# Tuning a helical minibinder against a cockroach lipid-recognition protein

The starting design was a 65-residue minibinder, two helices joined by a loop, and it could not be placed on its target with any confidence. That target was an MD-2-related lipid-recognition domain-containing protein from Blattoidea, of which the sequence here may be one domain.

Target sequence: MKSHTMEHVLFFAVMWAFVFPNAFSVPIEDCGSKVGSFTNVAISSCKGTDPVCILRKKSNVTLDILFTTNVTDNSVKAEVHGIIQGLPIPWPVQNPNACQSSGLTCPLEPGNKYHYTATFRILQSYPTMHLQVKWELKNENGDDIVCALIPVKIK

Starting design: QNEQEEENEEEFIKQLKEKLKQMIEVIKIIKKQGGKFSKKNIIKIIKFFIARLYDMFYEYYKKNQ

In silico complex, binder last:
Amino acid sequence: MKSHTMEHVLFFAVMWAFVFPNAFSVPIEDCGSKVGSFTNVAISSCKGTDPVCILRKKSNVTLDILFTTNVTDNSVKAEVHGIIQGLPIPWPVQNPNACQSSGLTCPLEPGNKYHYTATFRILQSYPTMHLQVKWELKNENGDDIVCALIPVKIK
Amino acid sequence: QNEQEEENEEEFIKQLKEKLKQMIEVIKIIKKQGGKFSKKNIIKIIKFFIARLYDMFYEYYKKNQ
Repeated sequence: MKSHTMEHVLFFAVMWAFVFPNAFSVPIEDCGSKVGSFTNVAISSCKGTDPVCILRKKSNVTLDILFTTNVTDNSVKAEVHGIIQGLPIPWPVQNPNACQSSGLTCPLEPGNKYHYTATFRILQSYPTMHLQVKWELKNENGDDIVCALIPVKIK
Repeated sequence: QNEQEEENEEEFIKQLKEKLKQMIEVIKIIKKQGGKFSKKNIIKIIKFFIARLYDMFYEYYKKNQ
């Protein structure tokens, strides 16, 4: 009977989750970061205990991504889609050029930690629904430095 | 002045064509999948596209006031 060992491992895992509240943040999925990786994604309207980020209509929402790159990236473009039942629907952002006014100074180099920030508007005319926001940061070669899937609800 | 207006209009129409093409491709996928998409979710997808087109027209109109 392996209950003692399994219980201790499970107990420590649960206790670590309670001691590190960022472990209960919105479950962000990596959708294909190829030449980089992200360690954290935060959205201004998210509560750490919610399973989804709430995007309120008529509001502006700020997104923050902490990431690194494995290559020199001379330019960075933000590309955003709303994923509805697996279908990627383009979502235009106000500033797709991440080298300007996003907290980044291009070129990006390996070994550095970067903090990307962006604001996007939630239109009154958007339907109330659950979807995933696919947020990509692409370099000049079209390679994903970051690909994050963020579960959200528009309301 | 007339050249700038023509460039703005040409770019707007290019973006409009791209968004309409994307909408058509999404509709094709929905039709091909048969009943896998609920009627309610199909309506939401269409509303999302329409909201995006409305915003694009509004921003174009505002820019060219």

All structures and effects on binding came from computational prediction, and none was measured. Each trial made one change to the best design so far, called the reference, and only a change that improved on it was carried forward.

## Trial 1: F37N

The F37N variant was predicted to bind the target worse than the reference. A small polar amide replaced an aromatic ring in the binder's loop. Losing hydrophobic surface may have mattered, but neither design had a reliable placement from which to read contacts.

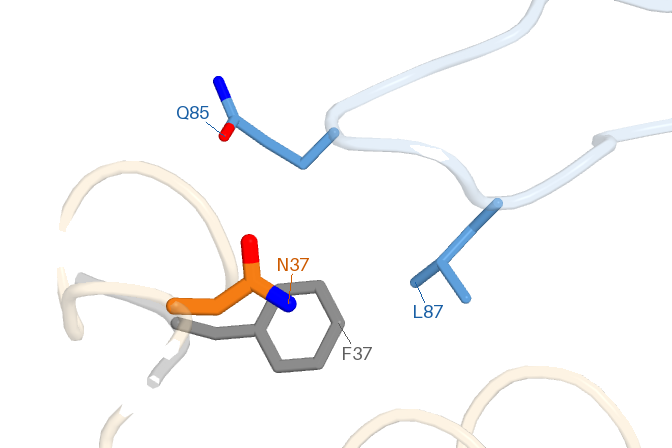
F37N near target Q85 and L87, with the old side chain gray, the new one orange and target residues blue. Each close-up shows one of several predicted models, with close polar atoms joined by dashes; the description keeps to bonds found in a majority of the models.

## Trial 2: F49Q

With F49Q, the modelled hold on the target was neither firmer nor looser than the reference's. This also exchanged a ring for an amide, now in the binder's second helix. The binding mode remained uncertain, and F49 stayed.

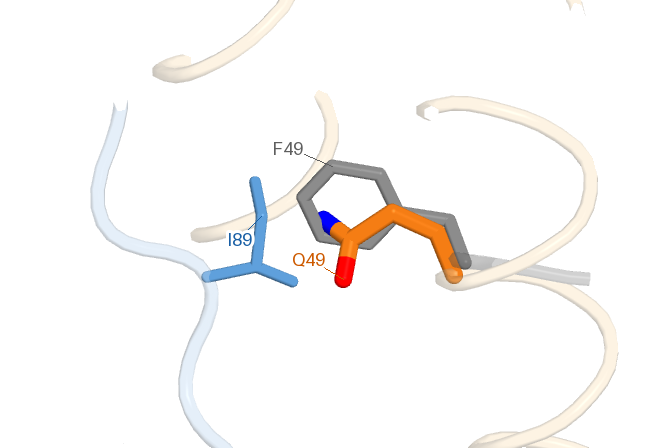
F49Q shown with target I89.

## Trial 3: A51L

For A51L, predicted affinity was lower than the reference's. Leucine put a bulky hydrophobic group where the second helix had carried only a methyl. Crowding was a possible cause, though there were no dependable contacts to confirm it.

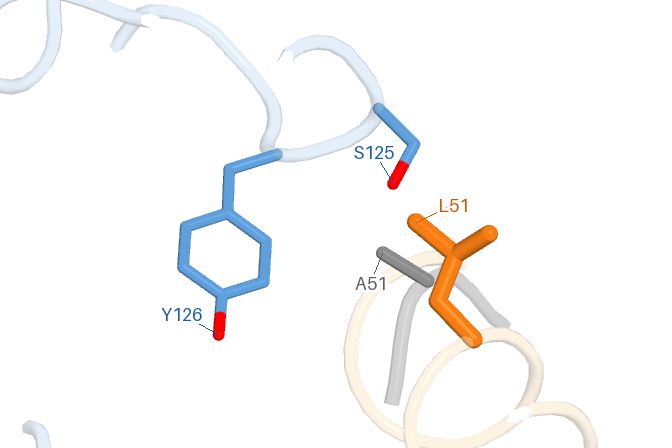
A51L beside target S125 and Y126.

## Trial 4: F37H

With F37H, predicted binding deteriorated. Histidine preserved a flat ring in the loop, but a smaller and more polar one. The complex was still poorly defined, so the result only hinted that aromatic character alone was not enough here.

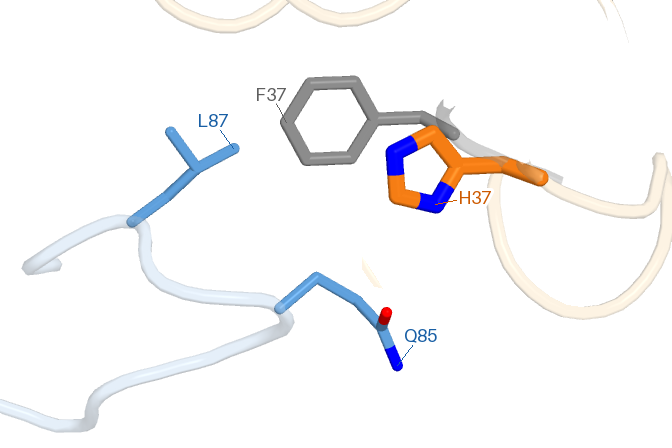
F37H with target Q85 and L87.

## Trial 5: A51I

Given A51I, the variant was expected to fall short of the reference in binding. Isoleucine branches next to the backbone, making it both bulkier than alanine and less comfortable in a helix. Without a settled pose, those possible costs could not be separated.

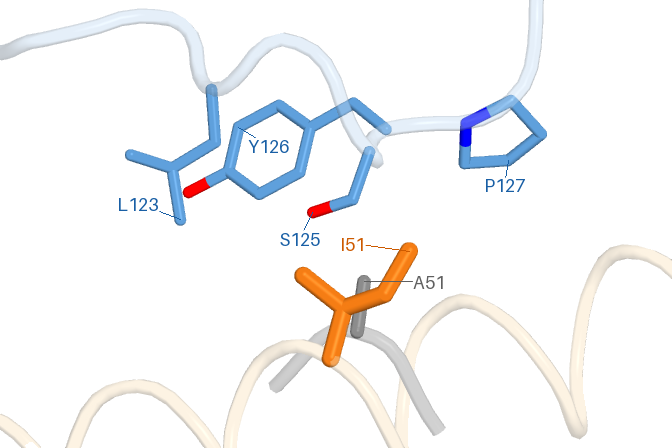
A51I among target L123, S125, Y126 and P127.

## Trial 6: A51P

Computed affinity after A51P was reduced. Proline lacks the backbone NH that a helical hydrogen bond needs, so it may have distorted the second helix. Again, no trustworthy contacts were available to check against.

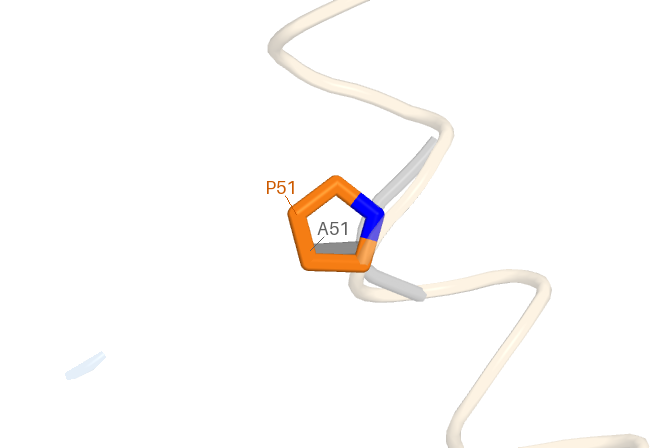
A51P, with the old binder laid onto the new pose and no target residue close enough to draw.

## Trial 7: F37Y

The F37Y variant was predicted to bind better, and it became the reference. The binder now took up a well-defined position, with Y37 in its loop lying against target Q85 and L87. Unlike asparagine or histidine, tyrosine retained the six-membered ring while adding a polar tip. That combination plausibly suited a patch made of a leucine and a glutamine, although no hydrogen bond from the hydroxyl was seen.

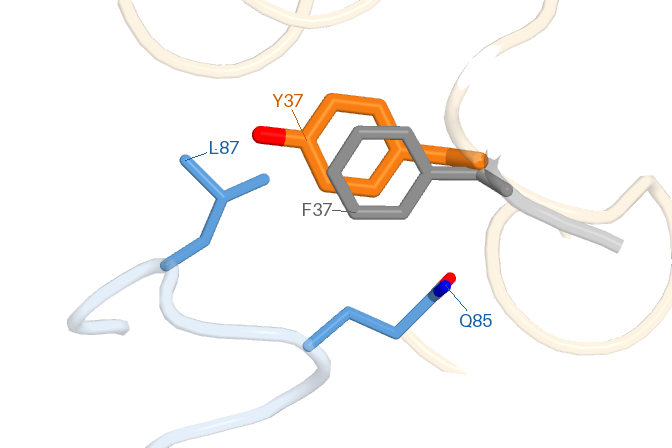
F37Y alongside target Q85 and L87.

## Trial 8: S38G

Judged against the new reference, the S38G variant's modelled hold was far looser. Binder S38 had made a backbone hydrogen bond to target Q85, and with glycine the whole placement became uncertain. Glycine can make the same backbone bond, so the likelier explanation was a loop too flexible to present it.

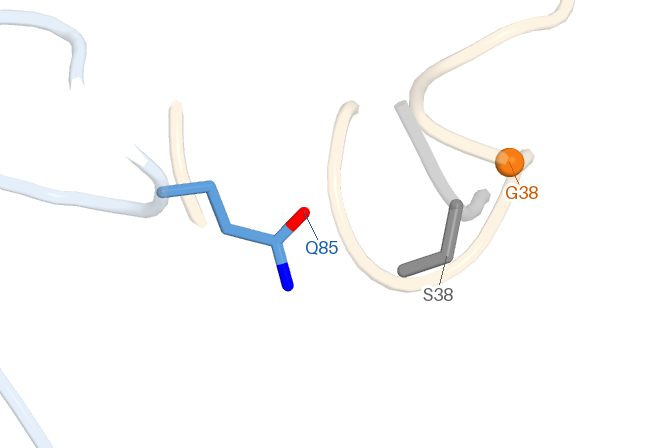
S38G next to target Q85.

## Trial 9: F48A

For F48A, predicted affinity was far lower than the reference's. From the second helix, F48 had nestled against target I89, W91 and Y126, and the alanine variant had no convincing pose. A methyl group could hardly span that hydrophobic, largely aromatic surface, which suggested that the ring served as an anchor.

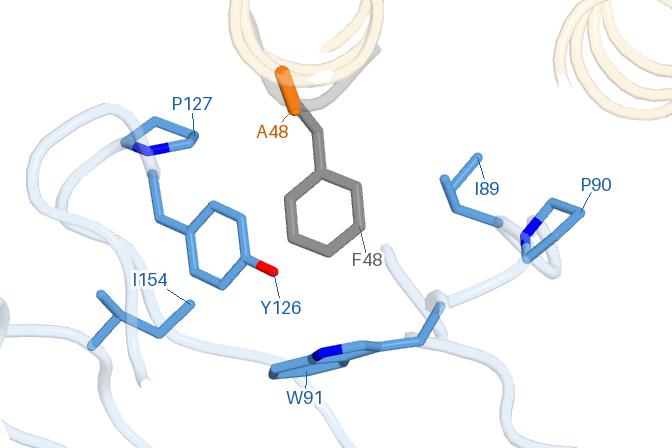
F48A with target I89, P90, W91, Y126, P127 and I154.

## Trial 10: K44M

With K44M, computed binding weakened. K44, in the binder's second helix, had rested along target P127 and M129 and hydrogen-bonded to the backbone of T128. Methionine offers a similar flexible chain but no side-chain donor, which may explain why the variant lost its clear placement.

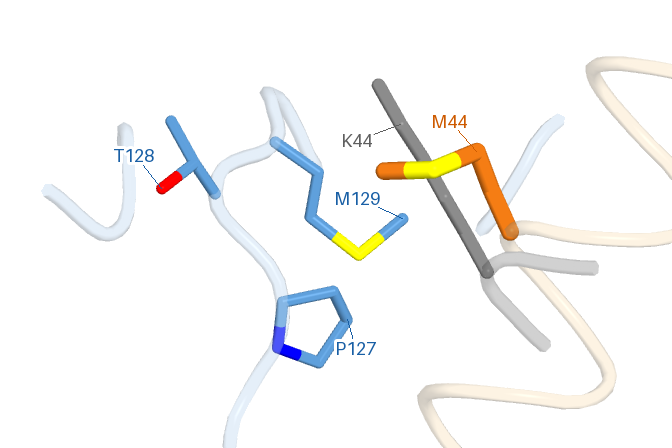
K44M beside target P127, T128 and M129.

## Trial 11: D55L

Given D55L, the variant was expected to bind far less well than the reference. Further along the second helix, D55 had formed a salt bridge with target R121 while touching L123. Leucine left the binding mode unresolved. It might have suited the target's leucine, but that apparently could not make up for removing the arginine's charged partner.

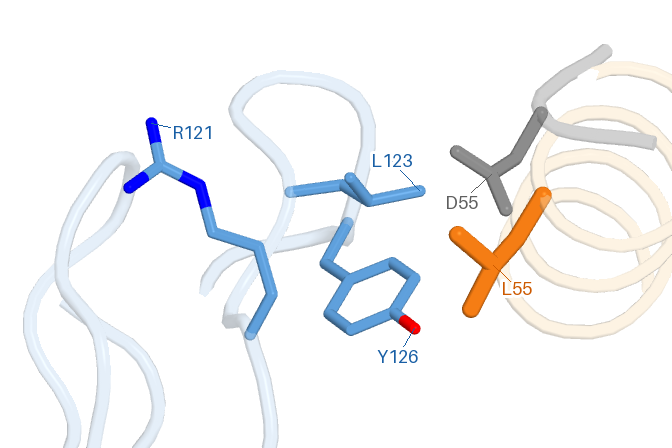
D55L near target R121, L123 and Y126.

## Trial 12: R52H

Predicted affinity after R52H was greatly improved, and the change joined F37Y in the reference. Arginine at this second-helix position had contacted only target P92. Histidine kept that contact, added packing against target W91 and Y126, and hydrogen-bonded to Y126. Its compact ring seemed well matched to these aromatic neighbours, offering a flat face for packing and a nitrogen for bonding.

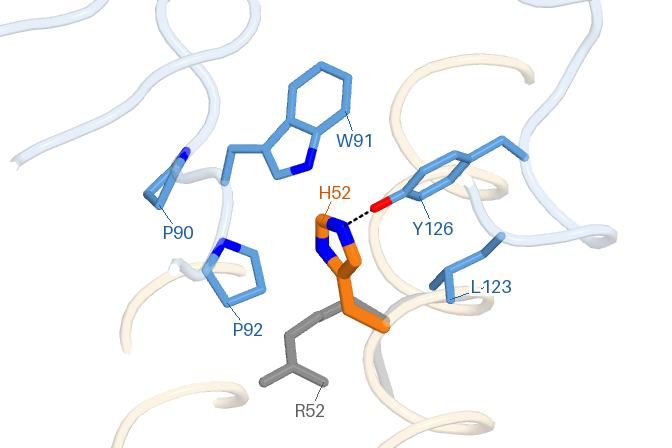
R52H among target P90, W91, P92, L123 and Y126.

## Trial 13: H52L

The H52L variant was predicted to bind far worse. Leucine still met target W91, P92 and Y126, but the hydrogen bond to Y126 was gone. Elsewhere, binder S38 lost its backbone bond to target Q85, and target P127 lost contact with binder K44 while gaining it with F48. Hydrophobic packing alone appeared insufficient at position 52, where histidine's bond or flat shape may have helped seat the whole binder.

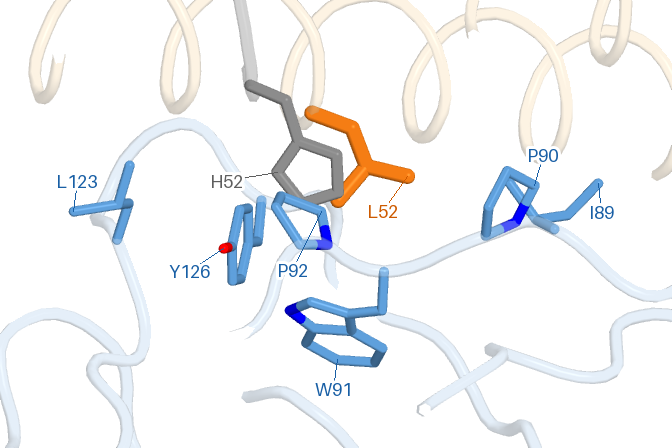
H52L with target I89, P90, W91, P92, L123 and Y126.

## Trial 14: V26A

With V26A, the modelled hold was about as firm as the reference's, and valine stayed. V26, in the first helix, had leaned on target L87 and I89, which alanine only grazed. However, binder K36 gained a backbone hydrogen bond to target Q85, and binder I45 reached target L87. Those additions may have offset the lost packing.

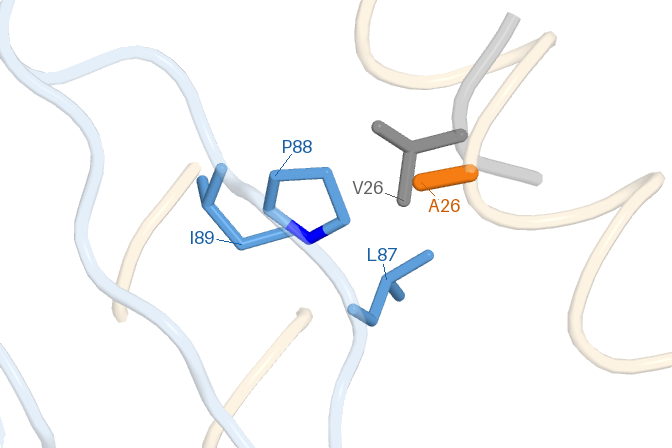
V26A near target L87, P88 and I89.

## Trial 15: K47R

For K47R, predicted affinity was similar to the reference's, so the change was not kept. Both side chains lay against target P127 from the second helix. Arginine also brought its positive charge near the target's K57, but any repulsion seemed to carry little net cost.

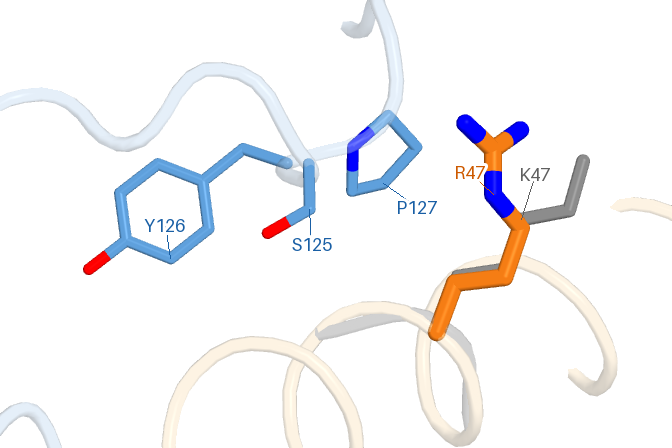
K47R alongside target S125, Y126 and P127.

## Trial 16: I30S

With I30S, predicted binding deteriorated sharply. I30, in the first helix, had covered target L87, whereas serine made no lasting contact. Binder S38 also lost its backbone bond to target Q85. A hydrogen bond from binder K44 to the backbone of target T128 and a contact from binder F48 to target P127 appeared without rescuing the variant. Isoleucine probably both shielded the target's leucine and steadied the nearby binder loop.

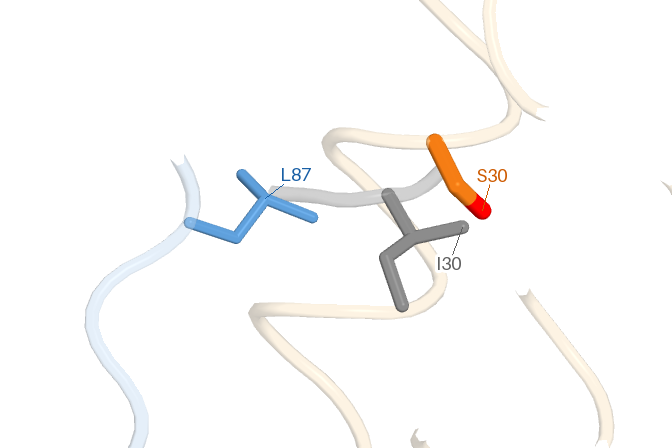
I30S shown with target L87.

## Trial 17: A51V

Given A51V, the variant was expected to fall far short of the reference in binding. Alanine had sat against target S125 and Y126, and valine additionally reached L123. Binder K44 gained a hydrogen bond to the backbone of target T128, and binder F49 met target P90. These added contacts did not explain the loss. Since leucine, isoleucine and proline had also fared worse in the starting design, the simplest inference was that this position needed a small, helix-friendly residue.

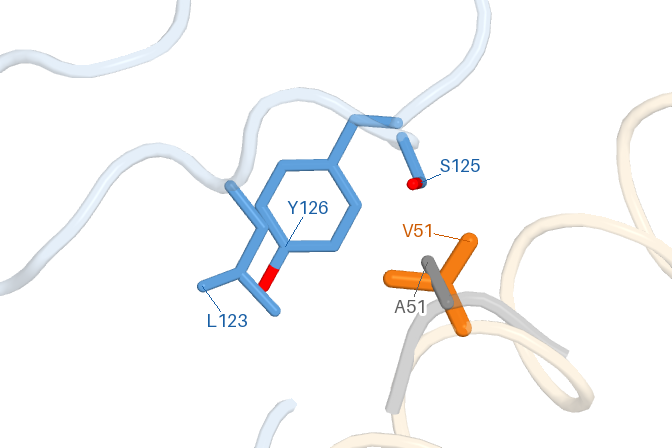
A51V beside target L123, S125 and Y126.

## Trial 18: K19L

Computed affinity after K19L was improved, and the change entered the reference alongside F37Y and R52H. From the first helix, lysine had only brushed target P90 and P92, while leucine packed against both. A branched hydrocarbon plausibly suited those nonpolar rings better than a mobile, charged chain. Binder F48 also gave up target I89 and gained I84, P127 and M129, so some of the benefit may have come from reseating that ring.

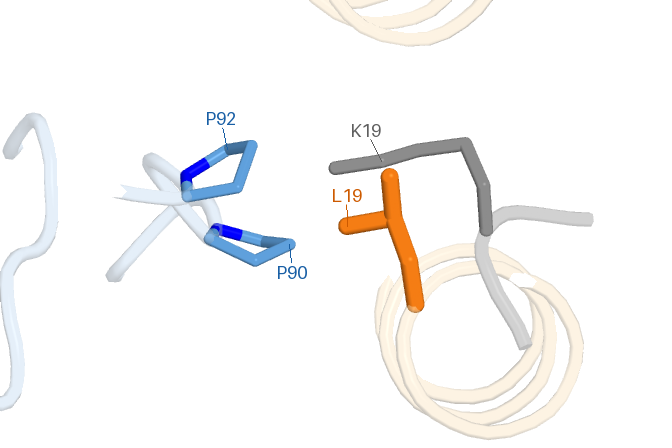
K19L with target P90 and P92.

## Trial 19: K47T

The K47T variant was predicted to bind about as well as the reference, and lysine stayed. Threonine preserved the contact with target P127 despite being shorter and uncharged. Together with the arginine result, this suggested that neither length nor positive charge mattered much at binder position 47.

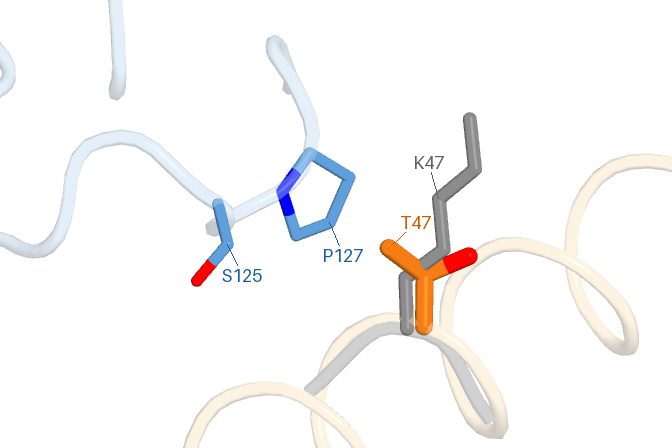
K47T near target S125 and P127.

## The final design

The best design came from trial 18 and carried F37Y, R52H and K19L. It had a confidently modelled interface and was predicted to bind far better than the start.

Final design: QNEQEEENEEEFIKQLKELLKQMIEVIKIIKKQGGKYSKKNIIKIIKFFIAHLYDMFYEYYKKNQ

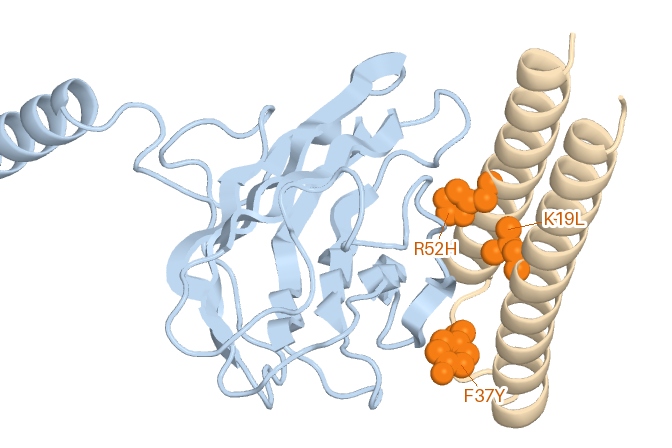
The whole final complex, with the target pale blue, the binder pale orange and the side chains that differ from the start as orange spheres.

## What this target wants from a binder

The predictions favored a binder that covered two stretches of the target, I84 to P92 and R121 to L131, with hydrophobic packing supported by well-placed polar groups.

On the binder's second helix, they favored a large aromatic at 48, where phenylalanine finally lay among target I84, W91, Y126, P127, M129, L131 and I154. Histidine suited position 52, combining ring packing with hydrogen bonds to target Y126 and the backbone of P90. Around these, the preferred residues were alanine at 51, aspartate at 55 opposite target R121, and lysine at 44, although its bond to target T128 came and went.

On the first helix, branched hydrophobic side chains were favored at 19, against target P90 and P92, and at 30, against target L87. The loop did best with tyrosine at 37 and serine at 38, both engaging target Q85. Binder positions 26 and 47 tolerated the changes tried, while the tolerance at 49 was seen only before a clear pose emerged.

The predictions argued against bulk or proline at 51, shrinking the side chains at 30, 37 or 48, and glycine at 38. They also argued against replacing the polar groups at 44, 52 or 55 with purely hydrophobic ones. Trading charge for hydrocarbon paid off at 19, where the lysine had no polar partner on the target and faced a nonpolar patch.